The target was a bacterial toxin PIN domain: MKYLLDTNICIYFLNQNEKIVNKINKTSAADLAVSIISLAELQFGAFNSQKIKNNSKKITAFQEALEIITLTPAITEKYASIKAELHKTGQPVDDFDLLIGATAIVYDLILVTNNQQHFARMKEVQLENWLE

The starting antibody Fv, with heavy (H:) and light (L:) chains each numbered sequentially, was: VH: DVQLQESGPSLVKPSQTLSLTCSVTGDSISRGEWSWIRKFPGNRLEYMGFVDESGSTLYNPSLKSRISITRDTSKNQYYLDLNSVTTEDTATYYCANLKKAYWGQGTLVTVSA VL: DIVLTQSPATLSVTPGNSVSLSCRASQSIDMFLHWYQQKSHESPRLLIKYVFKPMSGIPSRFSGSGSGTDFTLSINSVETEDFGMYFCQQSATDPITFGGGTKLEIK

Predicted complex (target, then binder):
């Protein structure tokens, strides 16, 4: 595994964005992963949509096609450590972003995101933007 | 180990009903979707339909007036009935569960006078 | 019905060479495209599901790519056990449909 796709990148892929589809087609499926947190966000989007069955079918196919990384004690410890550090400096970050970033750090993955500002405060995270 | 095995006649006369049984061992047909698929001479595959865990069916519209798929969960078997066959129904018939990637070995059924 | 057009119909290859098999859908099927292998006297075997995902036990020389309407199965360094029929199948829209197949044969 080499890359962790954030939630927005997953949405771009599911909507067949040309740049994201091309990048994924040039990358081995064994090198791509998605956090269980991003899966939860995608599933919420499907249940909150007007076409629940159709969108849930797409999310199930996506889940079957890619590696899903679940939370572990190592990830929760990294999340808690970073959150405490940011809290002490008054620089809060959303908990889901912290958990996604912590997953990337623990697994030594490059986090693929178009929202680099969301992760900028997590200095250990390696970032790429596949929409540039 | 899961095994699907087709059984039934290898020769059927035109206008008759083609009836096949799929016997399943190693898994229960009470869950999932259990399908029939056929392969014509010339290697064309046609999805025929399924029966699911609620007993509901979905059939290929090209067959909808002629096809019936039923099951007997106490025997762990499901069945294909294809009415009013013609020589164009000559094919190898497979039972399958596509989501679990289970396939039977196939049985050739010839429709001939 | 969604028509899947496979090309070429027959592909002759010397073992050790690489090949690409094409499947084109008559309309977008997103990522709901799957690849099967069928050897002589055997049942179809699912190789790759959802465009990219190889089934357990499938050799790494098999890979899939594509999206929407254009899909490819690639076999890197073909081995003698790879000869046979290859079918694509879509699950986006009922009824499920299969491509016409590509026969991979020894040159």
């Amino acid at each position: 595994m080499k890359y962790l796709l954030d939630t927005n990148i997953c949405i771009y892929f599911l909507n067949q964005n040309e740049k994201i589809v091309n990048k994924i087609n040039k990358t081995s499926a064994a090198d791509l992963a998605v956090s269980i947190i991003s899966l939860a966000e995608l599933q919420f989007g499907a249940f909150n949509s007007q076409k629940i069955k159709n969108n849930s079918k797409k999310i199930t196919a996506f889940q079957e096609a890619l590696e899903i990384i679940t939370l572990t004690p190592a990830i929760t410890e990294k999340y808690a450590s970073i959150k405490a550090e940011l809290h002490k400096t008054g620089q809060p970050v959303d908990d889901f972003d912290l958990l996604i970033g912590a997953t990337a750090i623990v697994y030594d993955l490059i986090l693929v995101t178009n929202n680099q500002q969301h992760f900028a405060r997590m200095k250990e995270v390696q970032l790429e933007n596949w929409l540039e | 180990d899961v095994q699907l095995q087709e059984s039934g006649p290898s020769l059927v006369k035109p206008s008759q009903t083609l009836s096949l049984t799929c016997s399943v061992t190693g898994d229960s047909i009470s869950r999932g979707e259990w399908s029939w698929i056929r392969k014509f001479p010339g290697n064309r595959l046609e999805y025929m339909g399924f029966v699911d865990e609620s007993g509901s069916t979905l059939y290929n519209p090209s067959l909808k007036s002629r096809i019936s798929i039923t099951r007997d969960t106490s025997k762990n078997q499901y069945y294909l009935d294809l009415n009013s066959v013609t020589t164009e129904d000559t094919a190898t018939y497979y039972c399958a569960n596509l989501k679990k990637a289970y396939w039977g070995q196939g049985t050739l059924v010839t429709v001939s006078a | 019905d969604i028509v899947l057009t496979q090309s070429p119909a027959t592909l002759s290859v010397t073992p050790g060479n690489s090949v690409s098999l094409s499947c084109r859908a008559s309309q977008s099927i997103d990522m709901f495209l799957h690849w099967y292998q069928q050897k002589s006297h055997e049942s179809p075997r699912l190789l790759i599901k959802y465009v990219f995902k190889p089934m357990s036990g499938i050799p790494s020389r098999f890979s899939g790519s594509g999206s929407g309407t254009d899909f490819t199965l690639s076999i890197n360094s073909v081995e003698t056990e790879d000869f046979g029929m290859y079918f694509c199948q879509q699950s986006a829209t009922d009824p499920i449909t299969f491509g016409g197949g590509t026969k991979l044969e020894i040159k």

All structures and binding effects here were predicted by computation, and none was measured.

## Variant 1: L:Asp30

Glutamate in place of L:Asp30, in CDR-L1, was predicted to be harmless. The longer acid kept the salt bridge to the target's Lys58, while a hydrogen bond to its Gln16 gave way to packing. With nothing gained, the starting design remained the current lead.

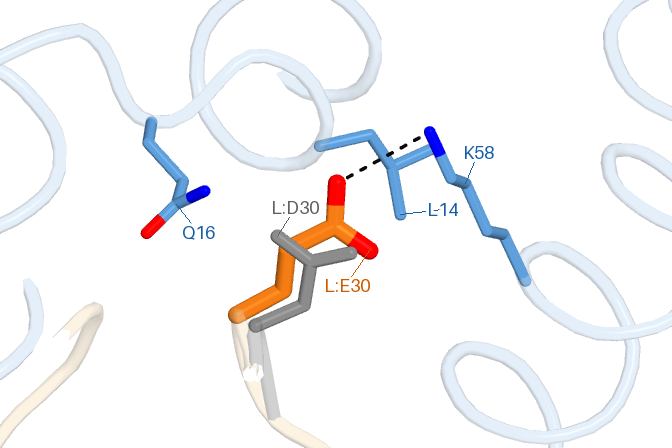
Glutamate (orange) in place of L:Asp30 (gray), with target Leu14, Gln16 and Lys58 (blue). Dashes in these pictures mark polar contacts in a single prediction; the text follows the consensus of the predictions, so the two can differ.

## Variant 2: L:Ala92

Glutamate in place of L:Ala92, in CDR-L3, scored level with the current lead and was not kept. Both residues hydrogen-bonded to target Lys57 through their backbone, which may explain why the added charge mattered little.

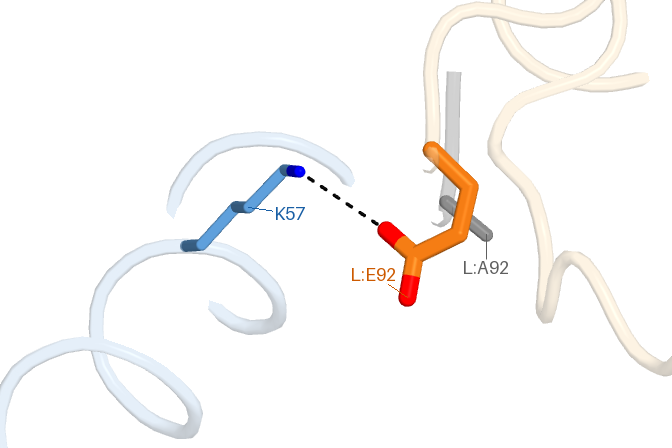
Glutamate in place of L:Ala92, with target Lys57.

## Variant 3: L:Asp30 and L:Phe32

Serine in place of L:Asp30 and aspartate in place of L:Phe32, both in CDR-L1, brought a large predicted loss. The original aspartate had bonded to target Gln16 and Lys58, and the ring had rested against target Lys57, Lys58 and Ala61. The new complex could not be modelled reliably, and neither swap could be blamed alone.

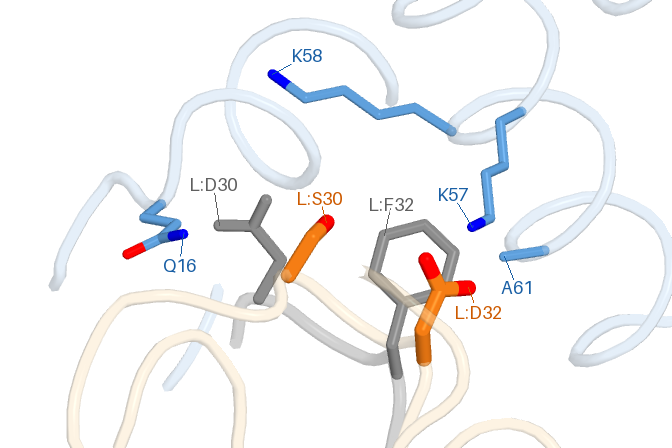
Serine in place of L:Asp30 and aspartate in place of L:Phe32, with target Gln16, Lys57, Lys58 and Ala61.

## Variant 4: L:Ser28

Asparagine in place of L:Ser28, in CDR-L1, was predicted to be helpful. Serine had only grazed Gln16, in a target loop, whereas the longer amide formed a hydrogen bond with it, the likely source of the gain. This variant became the current lead.

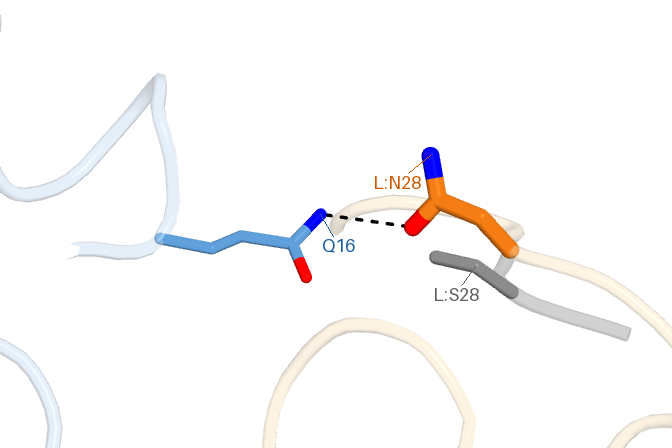
Asparagine in place of L:Ser28, with target Gln16.

## Variant 5: L:Tyr50

Phenylalanine in place of L:Tyr50, in CDR-L2, left the modelled interaction about the same. Either ring lay against Ala61 and Glu64 on a target helix, so the hydroxyl seemed dispensable. Tyrosine stayed.

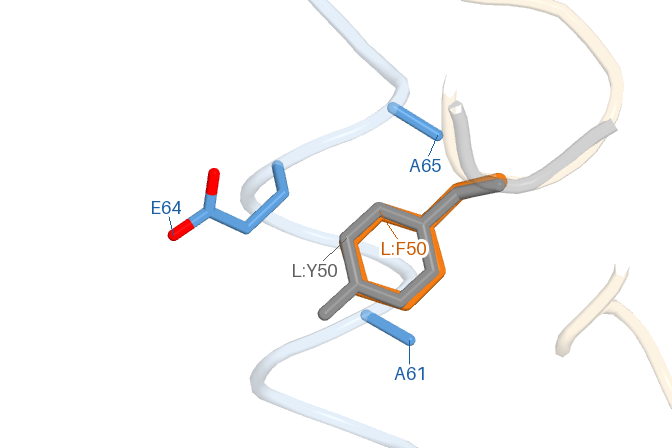
Phenylalanine in place of L:Tyr50, with target Ala61, Glu64 and Ala65.

## Variant 6: L:Phe32

With alanine in place of L:Phe32, the modelled interaction got weaker. The ring had covered target Lys57, Lys58 and Ala61, but the methyl group scarcely reached Ala61. L:Asn28 and L:Asp30 also lost their bonds to the target, and new CDR-L2 packing did not compensate. The ring probably both filled space and positioned CDR-L1.

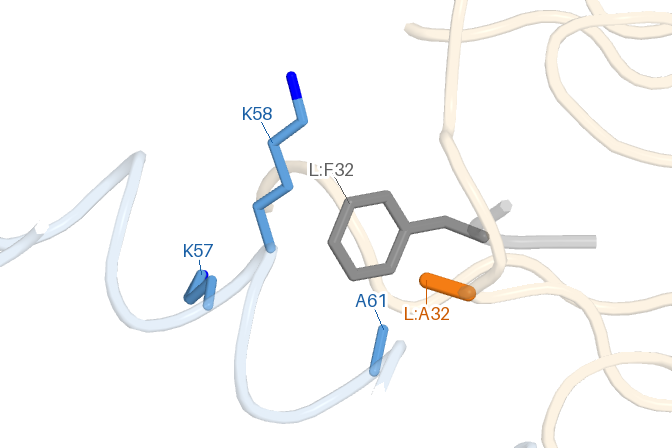
Alanine in place of L:Phe32, with target Lys57, Lys58 and Ala61.

## Variant 7: L:Phe52 and L:Lys53

Leucine in place of L:Phe52 and arginine in place of L:Lys53, both in CDR-L2, gave a predicted gain. Arginine kept lysine's contact with target Ala65, and its broad guanidinium group suited the adjoining target loop, where it added a hydrogen bond to the Leu66 backbone and a salt bridge to Glu67. Leucine merely brushed target Phe13 and Ile24, where phenylalanine had packed. Arginine looked the likelier contributor, but this variant could not separate them. Both entered the current lead.

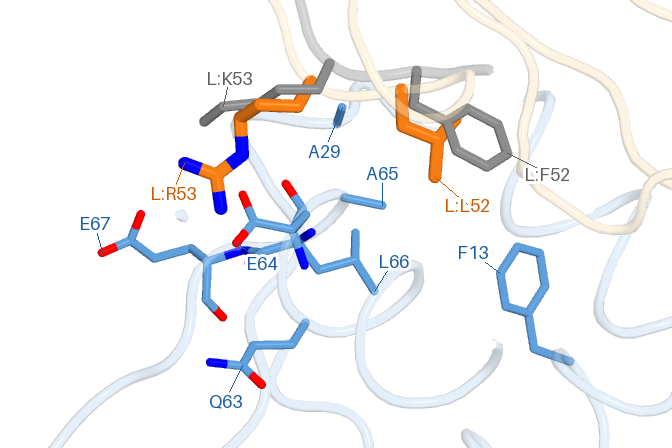
Leucine in place of L:Phe52 and arginine in place of L:Lys53, with target Phe13, Ala65, Leu66 and Glu67.

## Variant 8: L:Asn28

Glutamine in place of L:Asn28 scored below the current lead. The longer amide still hydrogen-bonded to target Gln16, so the local contact did not explain the loss. Farther away, the L:Ser91 backbone lost its bond to target Lys57, a change of uncertain importance.

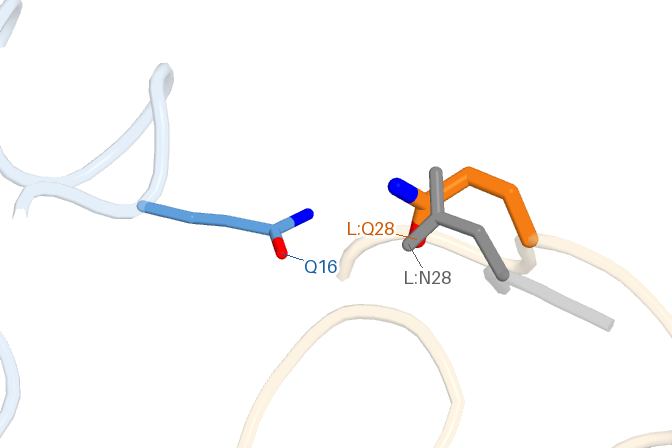
Glutamine in place of L:Asn28, with target Gln16.

## Variant 9: L:Ser91

Aspartate in place of L:Ser91, in CDR-L3, was predicted to be harmless but was not adopted. The backbone hydrogen bond to target Lys57 persisted, and the new acid formed no salt bridge.

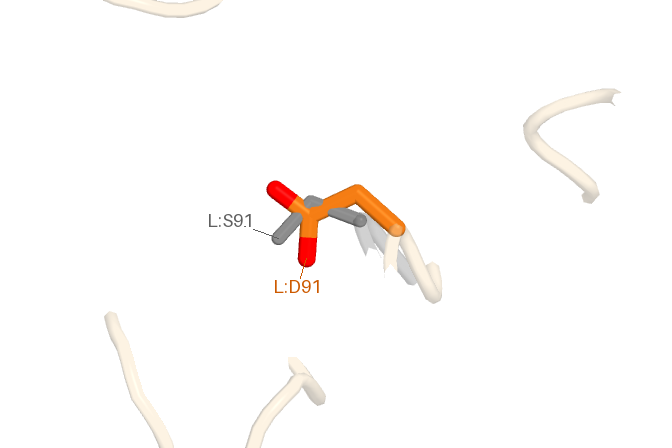
Aspartate in place of L:Ser91, with no target residue close enough to draw.

## Variant 10: L:Met31

With leucine in place of L:Met31, in CDR-L1, the modelled interaction got stronger. Both side chains nestled against target Phe13 and Phe62, but branched, less flexible leucine may have fitted that aromatic patch better. L:Leu52 also settled onto target Phe13 and Ala65, although L:Ser91 lost its bond to target Lys57. This became the current lead.

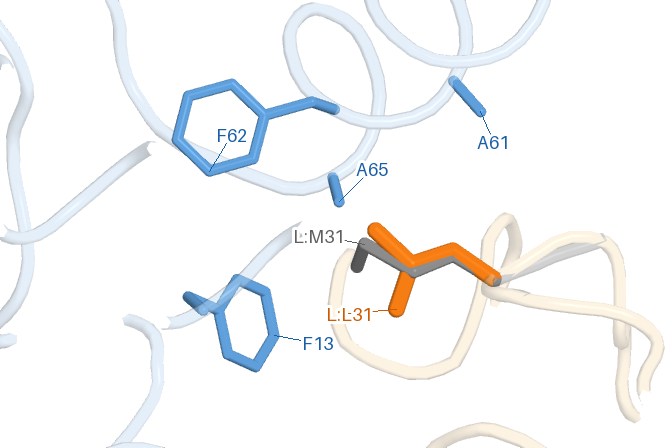
Leucine in place of L:Met31, with target Phe13, Ala61, Phe62 and Ala65.

## Variant 11: L:Ala92

Proline in place of L:Ala92 was predicted to be harmful. The backbone hydrogen bond to target Lys57 disappeared, leaving this position without a lasting contact. Since glutamate had been tolerated here, proline's constraint on the backbone was the likely cause.

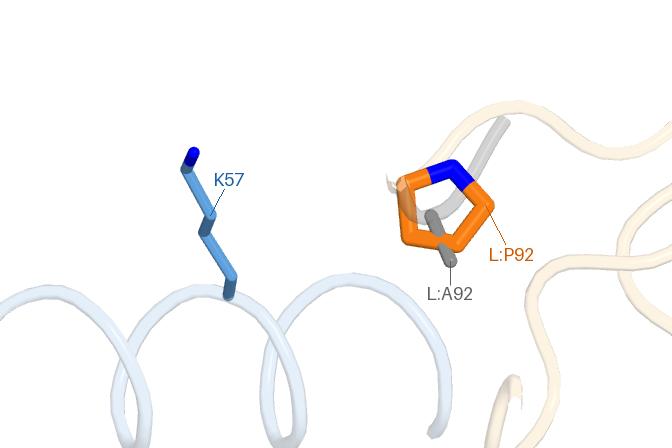
Proline in place of L:Ala92, with target Lys57.

## Variant 12: L:Ile96

Valine in place of L:Ile96, in CDR-L3, scored about the same as the current lead and was set aside. Neither residue consistently touched the target. L:Leu52 lost its packing against target Phe13, at no evident cost.

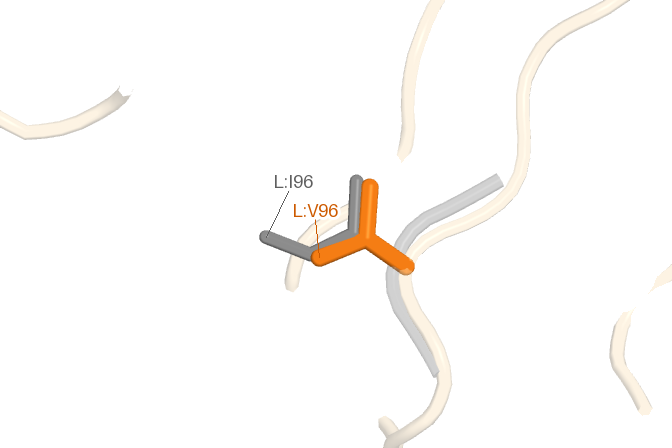
Valine in place of L:Ile96, with no target residue near enough to show.

## Variant 13: H:Leu58

Phenylalanine in place of H:Leu58, in CDR-H2, produced neither a predicted gain nor a loss. The larger side chain found no stable contact with the target, just as leucine had found none, and leucine stayed.

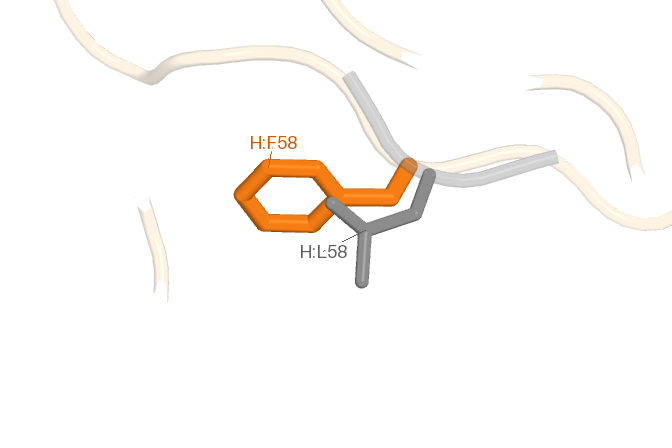
Phenylalanine in place of H:Leu58, with no target residue within drawing range.

## Variant 14: L:Tyr50

Tryptophan in place of L:Tyr50 scored far below the current lead. Like tyrosine, it lay against target Ala61, Glu64 and Ala65. L:Leu52 slipped off target Phe13, but that had been harmless in variant 12, so the contacts did not explain the drop. Perhaps the double ring was too bulky to sit well on this helix.

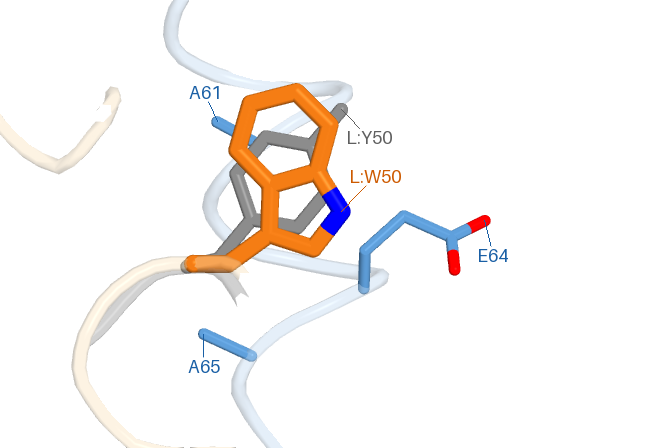
Tryptophan in place of L:Tyr50, with target Ala61, Glu64 and Ala65.

## Variant 15: L:Asp30 and L:Ala92

Glutamate in place of L:Asp30, together with proline in place of L:Ala92, made the modelled interaction much weaker. Glutamate still leaned on target Lys58 but lost both that salt bridge and the hydrogen bond to target Gln16. Proline again gave up the bond to target Lys57. The loss exceeded that from proline alone, suggesting that glutamate, harmless in the starting design, was less well tolerated in this setting.

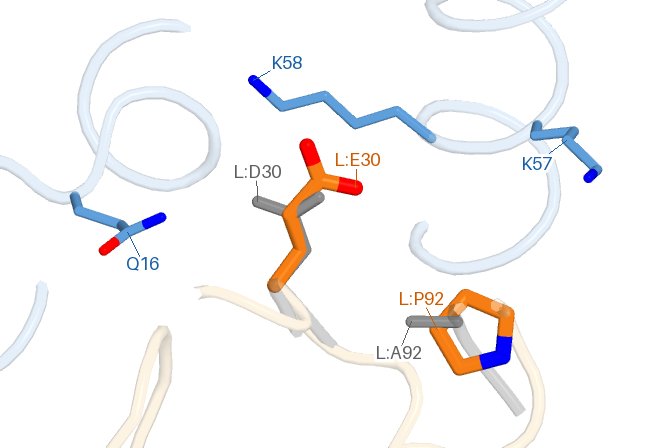
Glutamate in place of L:Asp30 and proline in place of L:Ala92, with target Gln16, Lys57 and Lys58.

## Variant 16: L:Leu52

Phenylalanine in place of L:Leu52, restoring the original residue, was predicted to be harmless. The ring kept leucine's contacts with target Phe13 and Ala65 and also reached target Ala29. Either hydrophobic residue seemed to serve, which pointed to arginine as the main contributor in variant 7, although the background had since changed. Leucine was retained.

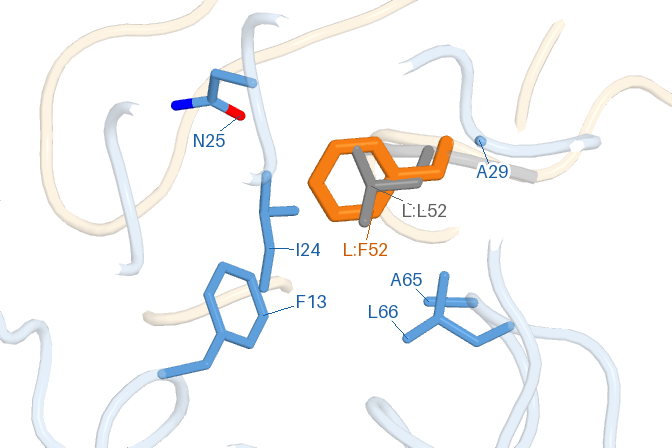
Phenylalanine in place of L:Leu52, with target Phe13, Ile24, Ala29 and Ala65.

## Variant 17: L:Ser91 and L:Ala92

Aspartate in place of L:Ser91 and proline in place of L:Ala92 led to a predicted loss. Serine's faint contact and alanine's backbone bond with target Lys57 both vanished. The outcome resembled that of proline alone, so a neighbouring acid apparently offered no rescue.

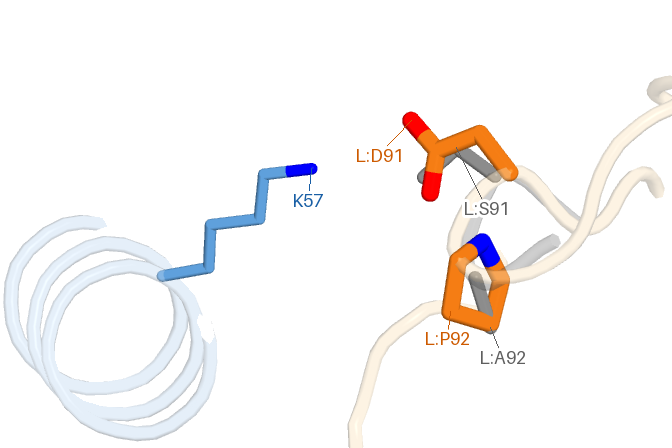
Aspartate in place of L:Ser91 and proline in place of L:Ala92, with target Lys57.

## What the predictions favored

The best design was variant 10, which scored far above the start and had a confidently predicted interface. It carried asparagine in place of L:Ser28, leucine in place of L:Met31, leucine in place of L:Phe52 and arginine in place of L:Lys53.

Its sequence was: VH: DVQLQESGPSLVKPSQTLSLTCSVTGDSISRGEWSWIRKFPGNRLEYMGFVDESGSTLYNPSLKSRISITRDTSKNQYYLDLNSVTTEDTATYYCANLKKAYWGQGTLVTVSA VL: DIVLTQSPATLSVTPGNSVSLSCRASQNIDLFLHWYQQKSHESPRLLIKYVLRPMSGIPSRFSGSGSGTDFTLSINSVETEDFGMYFCQQSATDPITFGGGTKLEIK

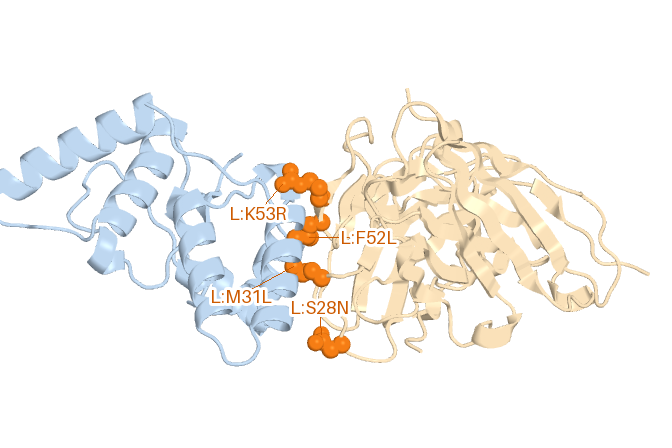
The final complex, with the target pale blue, the binder pale orange and the side chains that differ from the start as orange spheres.

The light chain carried the modelled interface. At its centre, the predictions favored hydrophobic side chains of fitting size: L:Leu31 against target Phe13 and Phe62, and L:Phe32 over target Lys57 and Ala61. Tyrosine or phenylalanine served at L:50, along the target helix bearing Ala61 and Glu64, and leucine or phenylalanine served at L:52, beside target Phe13.

Around that centre, they favored polar groups with suitable reach: L:Asn28 for target Gln16, an acid at L:30 (most safely aspartate) for target Lys58, and L:Arg53 for target Glu67 and the nearby backbone. The L:Ala92 backbone held target Lys57. In the untested framework, L:Lys49 paired with target Glu64, while L:Ser65 and L:Gly66 met target Asn25.

The predictions argued against removing the ring at L:32, enlarging L:50 to tryptophan, lengthening L:28 to glutamine, or constraining L:92 with proline.